The binder covers a mostly helical face of a 4-vinyl reductase (4VR) domain-containing protein from Thermofilum, where nonpolar side chains lie among charged ones. Everything said here about structures and binding is computed, not measured.

Target: MTIREEARVRGLRPVHVFVASMLAEFRENGVLNFGILRAATEKTGAKIAEMLDEDTPRNLEGAVKFLAEALEVSKDFDVEKNGSILRLRVKSKLCRFCPKGVGGLELPGPLCPFPGLFKGFLEHSAGLKLAYPENFMYRDRDGYCNFLLEVIGTGSDASMKMFQRV

Starting minibinder, 75 residues: GRRRLRRRLRERLKNDSLFVFVYLLFANIFGIDPDNPELFEMFKEVFKFDDDRFFGDNTDPFFSDVRRFLRFFRR

In silico complex, binder last:
């Protein structure tokens, strides 16, 4: 599928194509791996939260949806919380940031910006401590990319924001 | 300075979240402090592409522009 066809199907803006292509190119030439990407996206999410501070929704699912909508991640994006596990889902064929689907990356292994991005964002906006549980990234049989984040605690500053969950 | 750039980024985040996201991500991939005015001005020049170039019939110039930009930051 050509980039023009991907852009139409996924609803890509120029910056989506740039990000996906940049990640793919940096991975292919050895500058980037998933560990580096997670660290970089955690810092990015944290910085965005810091800059938005008062404008971020006060509940976890709302904060996730706010960021996903602001970045126009996909037409098909969902979030749910089940106990201490927060699960984010994006339809793989409609993901606007996919280094493989949009950026043309052919190397195996994960290279997705979302786990780190949302972890950093949520930890700073909601005052949580989050962890990557085992198998925190997988594609399900319905064609969705899934990302798991586990709530393992609250910081002292964070407890005030957490009390506003519904 | 840094404080002025930070305020400008916060204001732009409200109106153009995608640009701010890309800028911050790029800086953090390379470990560069995003409160760097020279880096910010360079990114502003790169992201002046209008949408017609990305949705037109010719995708080769788009990939050429992206690859040319990325070669600047090669290691």
């Amino acid at each position: 599928m050509t980039i023009r066809e991907e852009a139409r199907v996924r609803g890509l803006r120029p910056v989506h194509v740039f990000v996906a292509s940049m990640l793919a190119e940096f991975r292919e030439n050895g500058v980037l791996n998933f560990g580096i990407l997670r660290a970089a996206t955690e810092k990015t999410g944290a910085k965005i939260a810091e800059m938005l501070d008062e404008d971020t929704p006060r509940n976890l699912e709302g904060a996730v949806k706010f960021l996903a909508e602001a970045l126009e991640v996909s037409k098909d994006f969902d979030v749910e919380k089940n106990g201490s596990i927060l699960r984010l889902r994006v339809k793989s064929k409609l993901c606007r940031f996919c280094p493989k689907g949009v950026g043309g990356l052919e190397l195996p292994g994960p290279l997705c910006p979302f786990p780190g991005l949302f972890k950093g964002f949520l930890e700073h906006s909601a005052g949580l401590k989050l962890a990557y549980p085992e198998n925190f990234m997988y594609r399900d049989r319905d064609g969705y990319c899934n990302f798991l984040l586990e709530v393992i605690g609250t910081g002292s500053d964070a407890s005030m924001k957490m009390f506003q969950r519904v | 300075g840094r404080r002025r750039l930070r305020r400008r980024l916060r204001e732009r985040l409200k109106n153009d979240s995608l640009f701010v996201f890309v800028y911050l991500l790029f800086a953090n991939i390379f470990g560069i402090d995003p409160d760097n005015p020279e880096l910010f001005e360079m990114f502003k020049e790169v992201f002046k592409f209008d949408d017609d170039r990305f949705f037109g019939d010719n995708t080769d110039p788009f990939f050429s522009d992206v690859r040319r930009f990325l070669r600047f930051f090669r290691r």

Mutations are always in the binder, and each step builds on the current lead, the best design so far.

## Step 1: S17->R, V20->I, L70->Q

S17 rests on target A70, V20 grazes target M51, and L70 lies against target M22 and E25. In simulations, the variant binds about as favorably as the starting design, which stays the lead. R17 adds a salt bridge to target E72, while Q70 loses the leucine's packing, so gains and losses may cancel.

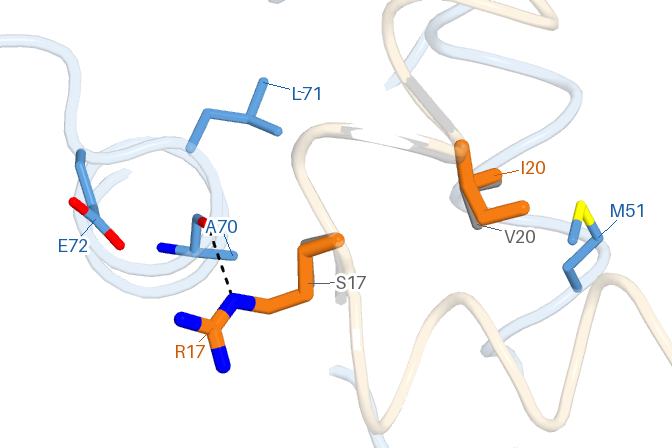
S17->R and V20->I near target M51, A70 and E72, with old side chains gray, new ones orange and target residues blue. Dashes in these pictures mark polar contacts in a single prediction; the text goes by what most predictions agree on, which may be fewer bonds.

## Step 2: L9->V, N28->I, F30->R, F55->M

L9 skims target M51, and N28 hydrogen-bonds to target T44. F30 contacts target F26 and V31, and F55 target R13. Carrying these mutations, the binder is predicted to attach far less firmly. No reliable pose emerges, so contacts cannot tell us which change is responsible.

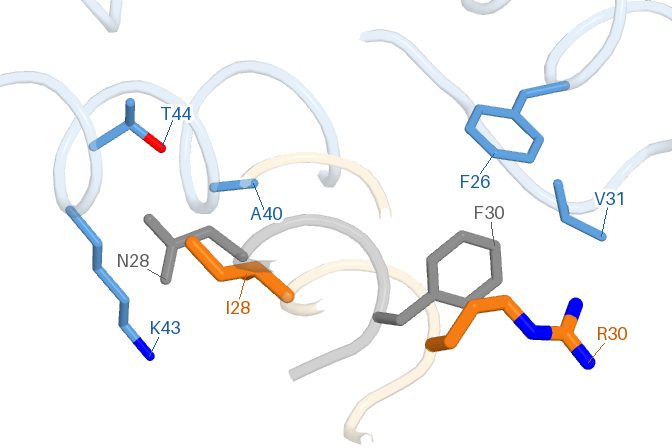
N28->I and F30->R with target F26, V31, A40, K43 and T44.

## Step 3: L13->I, F54->Y, F62->N

L13 sits on target M51 and L52, F54 on target P14, and F62 on target V17. Predicted affinity is similar to the current lead's, and nothing is kept. I13 retains its partners and adds target I48, Y54 only brushes the surface, and N62 makes no lasting contact. Isoleucine looks like a workable nonpolar substitute.

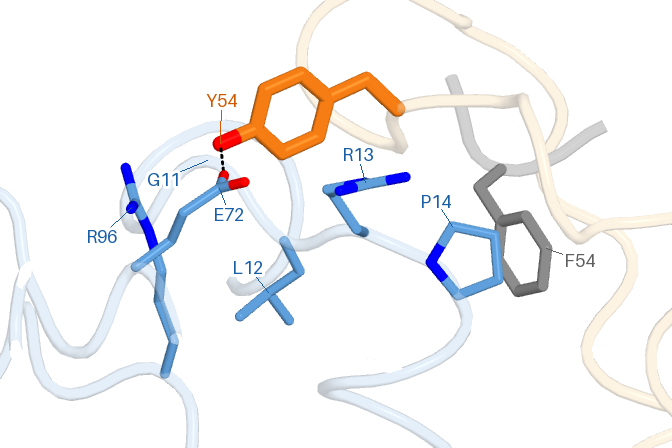
F54->Y near target L12, R13 and P14, with the old binder laid onto the new pose.

## Step 4: L13->N, F30->M, D51->M, F63->Y

L13 covers target M51 and L52, F30 target F26 and V31, and F63 target I3; D51 has no steady partner. The predicted call is reduced binding. N13 lets go, M30 keeps only target F26, Y63 moves to target V17, and the new methionine at 51 finds nothing. Lost nonpolar packing is a plausible cause.

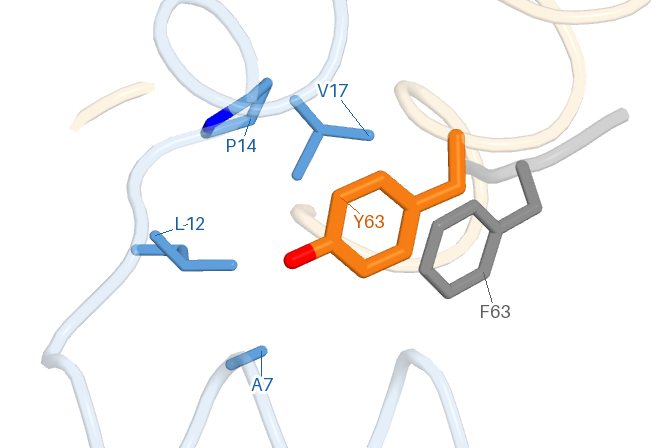
F63->Y near target A7, P14 and V17, with the old binder laid onto the new pose.

## Step 5: F54->Y

F54 touches just target P14. Think of this mutation as a predicted upgrade to binding; it becomes the current lead. Y54 spans target P14, V17 and F18, and neighboring binder F55 gains a backbone hydrogen bond to target R4. The hydroxyl shows no hydrogen bond to the target, so better seating is the likelier explanation. In step 3, the accompanying mutations may have masked this benefit.

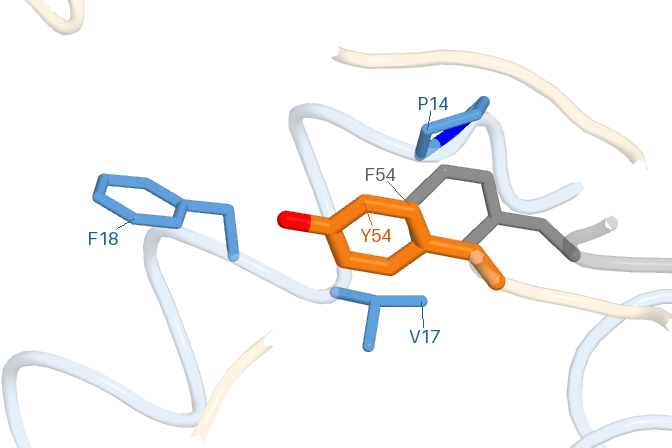
F54->Y with target P14, V17 and F18.

## Step 6: L13->K

L13, in the first helix, lies on target M51 and L52. The simulated variant binds far less favorably than the current lead. K13 holds no steady contact, and distant binder Y54 slips off target P14 and V17. Together with step 4, this suggests that the greasy patch rejects polar side chains.

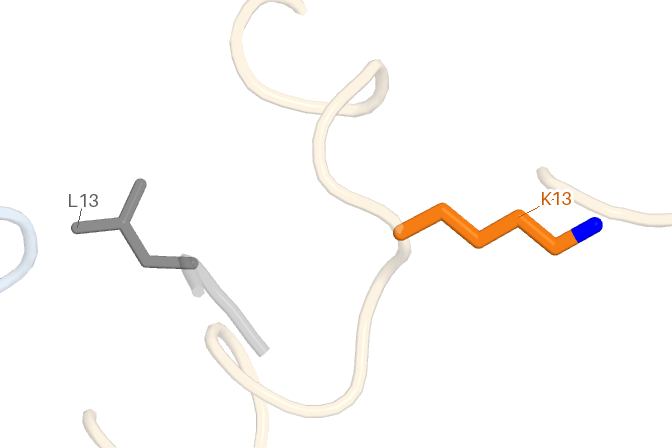
L13->K with the old binder laid onto the new pose and no target residue close enough to draw.

## Step 7: L18->W, N28->Y, D51->V, R74->Y

L18 nestles among target R13, V15, H16 and L71, and N28 hydrogen-bonds to target T44. D51 and R74 just reach target P14 and N29, respectively. With these changes, the binder is expected to hold far less firmly. The pose shifts, W18 retains only target V15, and Y28 loses the hydrogen bond. The large rings may crowd the interface.

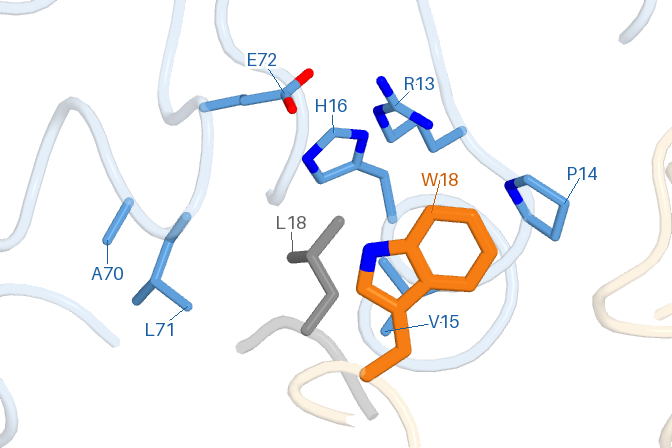
L18->W with target R13, V15, H16 and L71.

## Step 8: S17->A, L18->Q, I29->H, F49->N

S17 meets target A70, and L18 target R13, V15, H16 and L71. I29 touches target F26 and L32, and F49 target V15 and F18. Computed affinity is lower than the current lead's. A17 and H29 keep their partners, and Q18 hydrogen-bonds to target R13 and E72. However, N49 gives up the ring's packing, which may outweigh those new bonds.

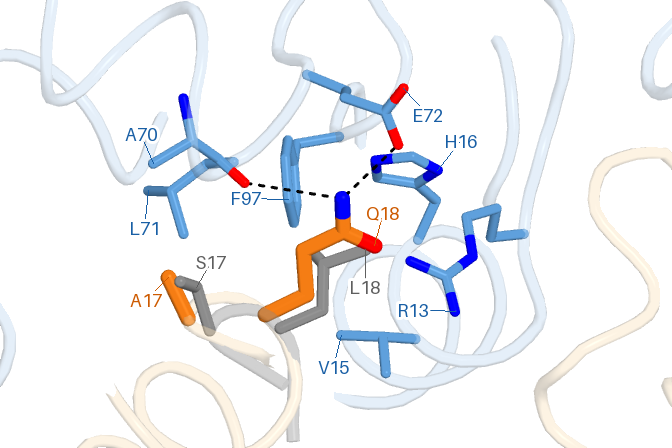
L18->Q and S17->A with target R13, V15, A70, L71 and E72.

## Step 9: L18->G, F62->S, F63->R, F69->L

L18 still sits by target R13, V15, H16 and L71. F62 now contacts target F18, S21 and M22, F63 touches target E25, and F69 has no regular partner. The prediction is enhanced binding, so all four carry forward.

R63 forms salt bridges with target E25 and E28 and hydrogen-bonds to the backbone of target G103. S62 hydrogen-bonds to target S21, L69 reaches target F18, and G18 makes almost no contact. The last helix seems better matched to this polar edge, though no single mutation can take the credit here.

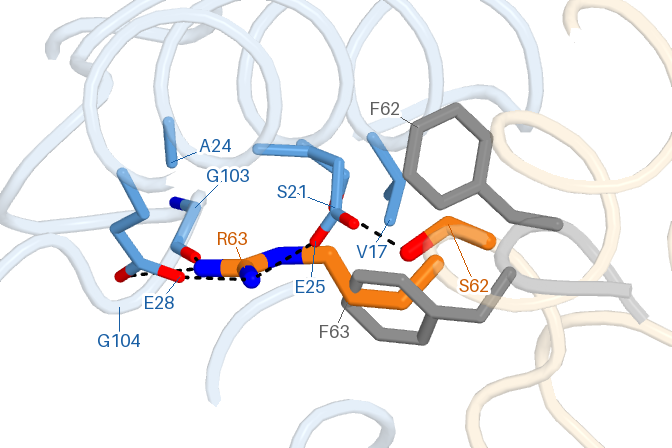
F63->R and F62->S with target S21, E25, E28 and G103.

## Step 10: N28->D, F55->E, V66->A

N28 hydrogen-bonds to target T44. F55 spreads over target A7, L12, R13, P14 and V17, and V66 over target F18, S21, M22, E25 and F26. Consider this set a predicted downgrade. D28 gains a salt bridge with target K47, but E55 has only a backbone hydrogen bond to target R4, and A66 reaches just target M22 and E25. The added charge pair probably cannot repay so much lost packing.

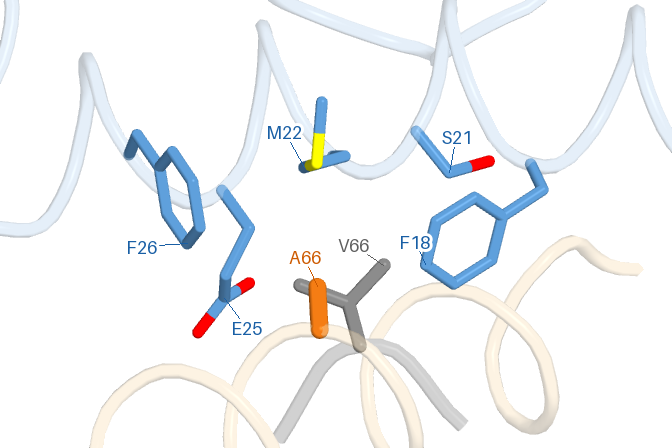
V66->A with target F18, S21, M22, E25 and F26.

## Step 11: R63->F

R63 pairs with target E25 and E28 and the backbone of target G103. In the modelled complex, this reversion binds far less favorably. F63 turns to target I3 and V17, and binder S62 loses its hydrogen bond. A phenyl ring offers neither charge nor hydrogen-bond donors, so this single change supports arginine as a contributor to step 9.

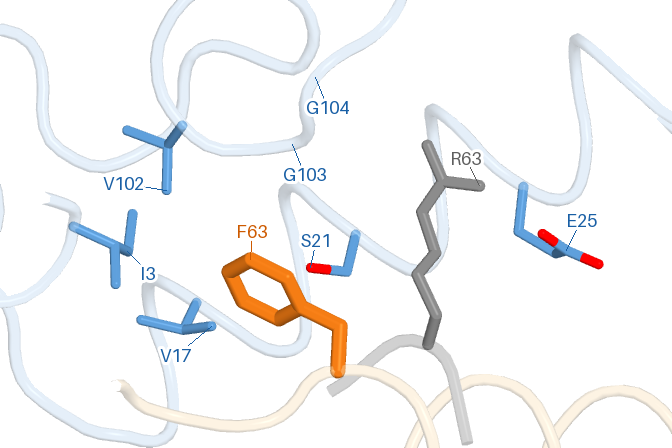
R63->F with target I3, V17, E25 and G103.

## Step 12: I29->W, F30->N, L69->W

I29 and F30 share target F26 and touch target L32 and V31, respectively; L69 leans on target F18. This binder is predicted to attach far more weakly, and it cannot be placed with confidence. Excess bulk or the loss of F30 could matter, but there are no contacts to check.

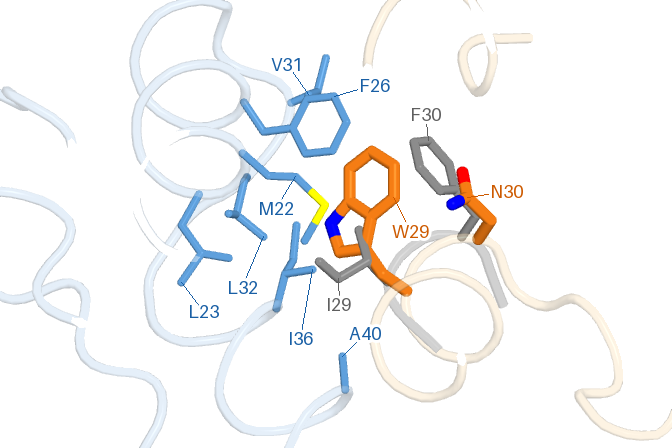
I29->W and F30->N with target F26, V31 and L32.

## Step 13: F49->Y, D51->R, V66->I

F49 covers target P14, V15 and F18, D51 touches target P14, and V66 sits among target F18, S21, M22, E25 and F26. Predicted affinity falls far below the current lead's. R51 keeps its contact, but Y49 disengages and I66 loses target F18 and E25. These sites may be too snug for even one extra hydroxyl or methyl.

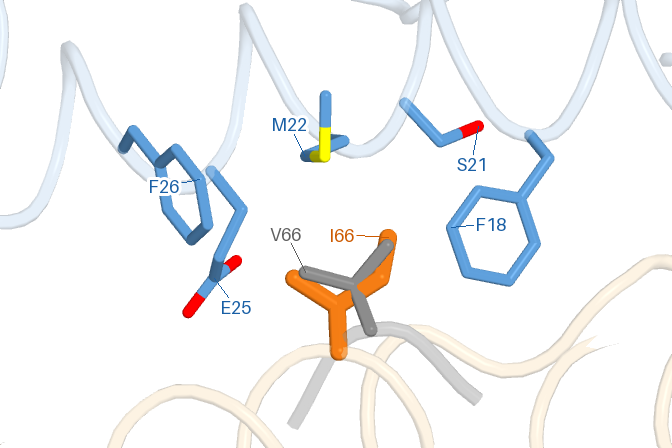
V66->I with target F18, S21, M22, E25 and F26.

## Step 14: L13->A, D35->Y, T59->P

L13 rests on target M51 and L52, D35 forms a salt bridge with target K47, and T59 has no stable contact. The computed verdict is stronger binding, making this the current lead. A13 keeps both partners, Y35 trades the salt bridge for packing on target M51, and binder R10 hydrogen-bonds to the backbone of target E50. A smaller nonpolar residue may let the first helix settle closer. P59 stays off the target but could stiffen its loop.

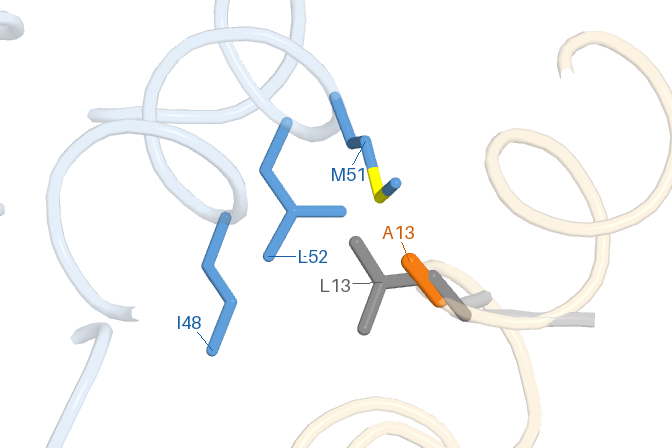
L13->A with target I48, M51 and L52.

## Step 15: K14->R, S17->P, Y54->F

K14 pairs with target E54, S17 touches target A70, and Y54 lies on target P14 and V17. Read this one as a predicted loss of binding. R14 switches to target D55, P17 keeps its contact, and F54 loses target V17. That fits step 5, though proline could also disturb the second helix.

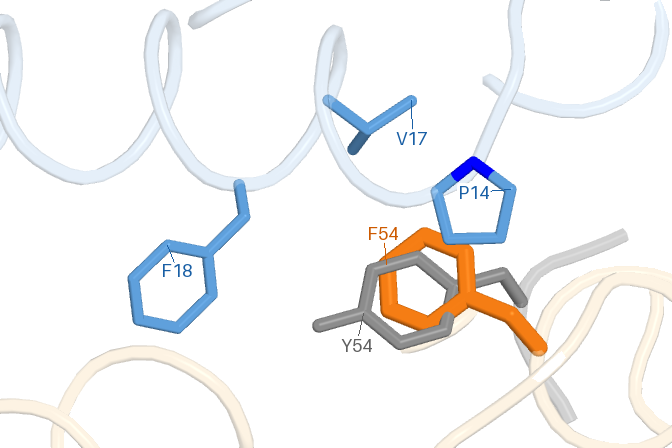
Y54->F with target P14, V17 and F18.

## Step 16: V22->A, Y54->F, G56->A

V22 contacts target F18 and V19, Y54 contacts target P14 and V17, and G56 grazes target R4. Simulations have the variant binding less favorably than the current lead. A22 loses target V19, F54 only skims its partners, and A56 has none. Binder D57 loses its salt bridge to target R4, as in step 15, hinting that tyrosine helps position this stretch.

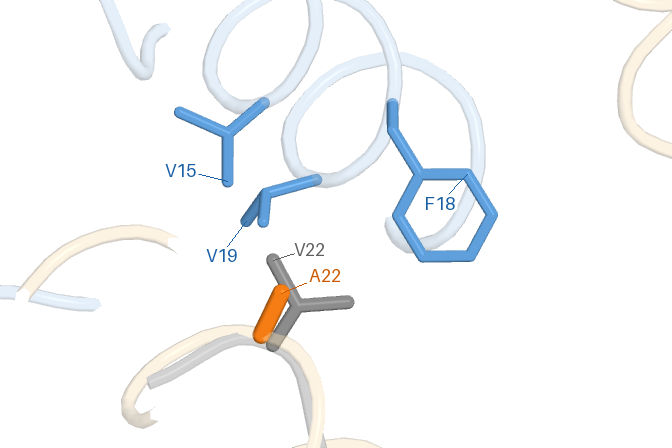
V22->A with target V15, F18 and V19.

## What this target wants

The best design comes from step 14 and combines the mutations of steps 5, 9 and 14. It has a confidently modelled interface and is predicted to bind far better than the start.

Final sequence: GRRRLRRRLRERAKNDSGFVFVYLLFANIFGIDPYNPELFEMFKEVFKFDDDRYFGDNPDPSRSDVRRLLRFFRR

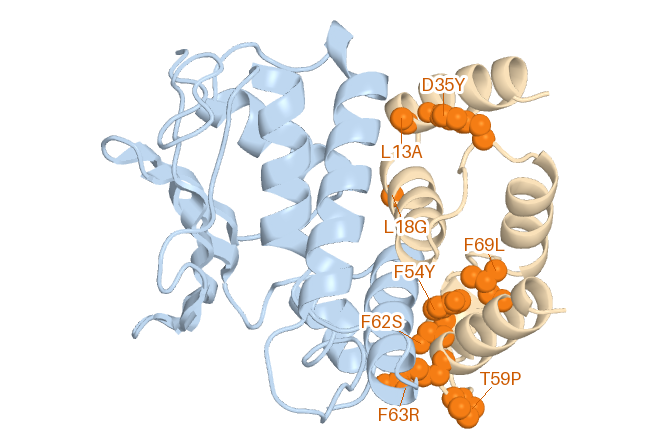
The final complex, with the target pale blue, the binder pale orange and side chains that differ from the start as orange spheres.

The predictions favor a nonpolar core with matched polar edges. Binder F21 and L25, never mutated, sit centrally around target V19, T41 and L71, while I29 and F30 cover target F26. Binder F49, Y54 and F55 supply rings around target P14, and V66 fits between target F18 and F26. At the edges, binder N28 and S62 hydrogen-bond to target T44 and S21.

Single mutations give the clearest preferences: tyrosine at binder position 54, arginine at 63 facing target E25 and E28, and no lysine at 13, where leucine, isoleucine and alanine all keep their packing. Grouped mutations more tentatively argue against bulk at binder positions 18, 28 and 29, replacing the rings at 30, 49 and 55, or resizing V66.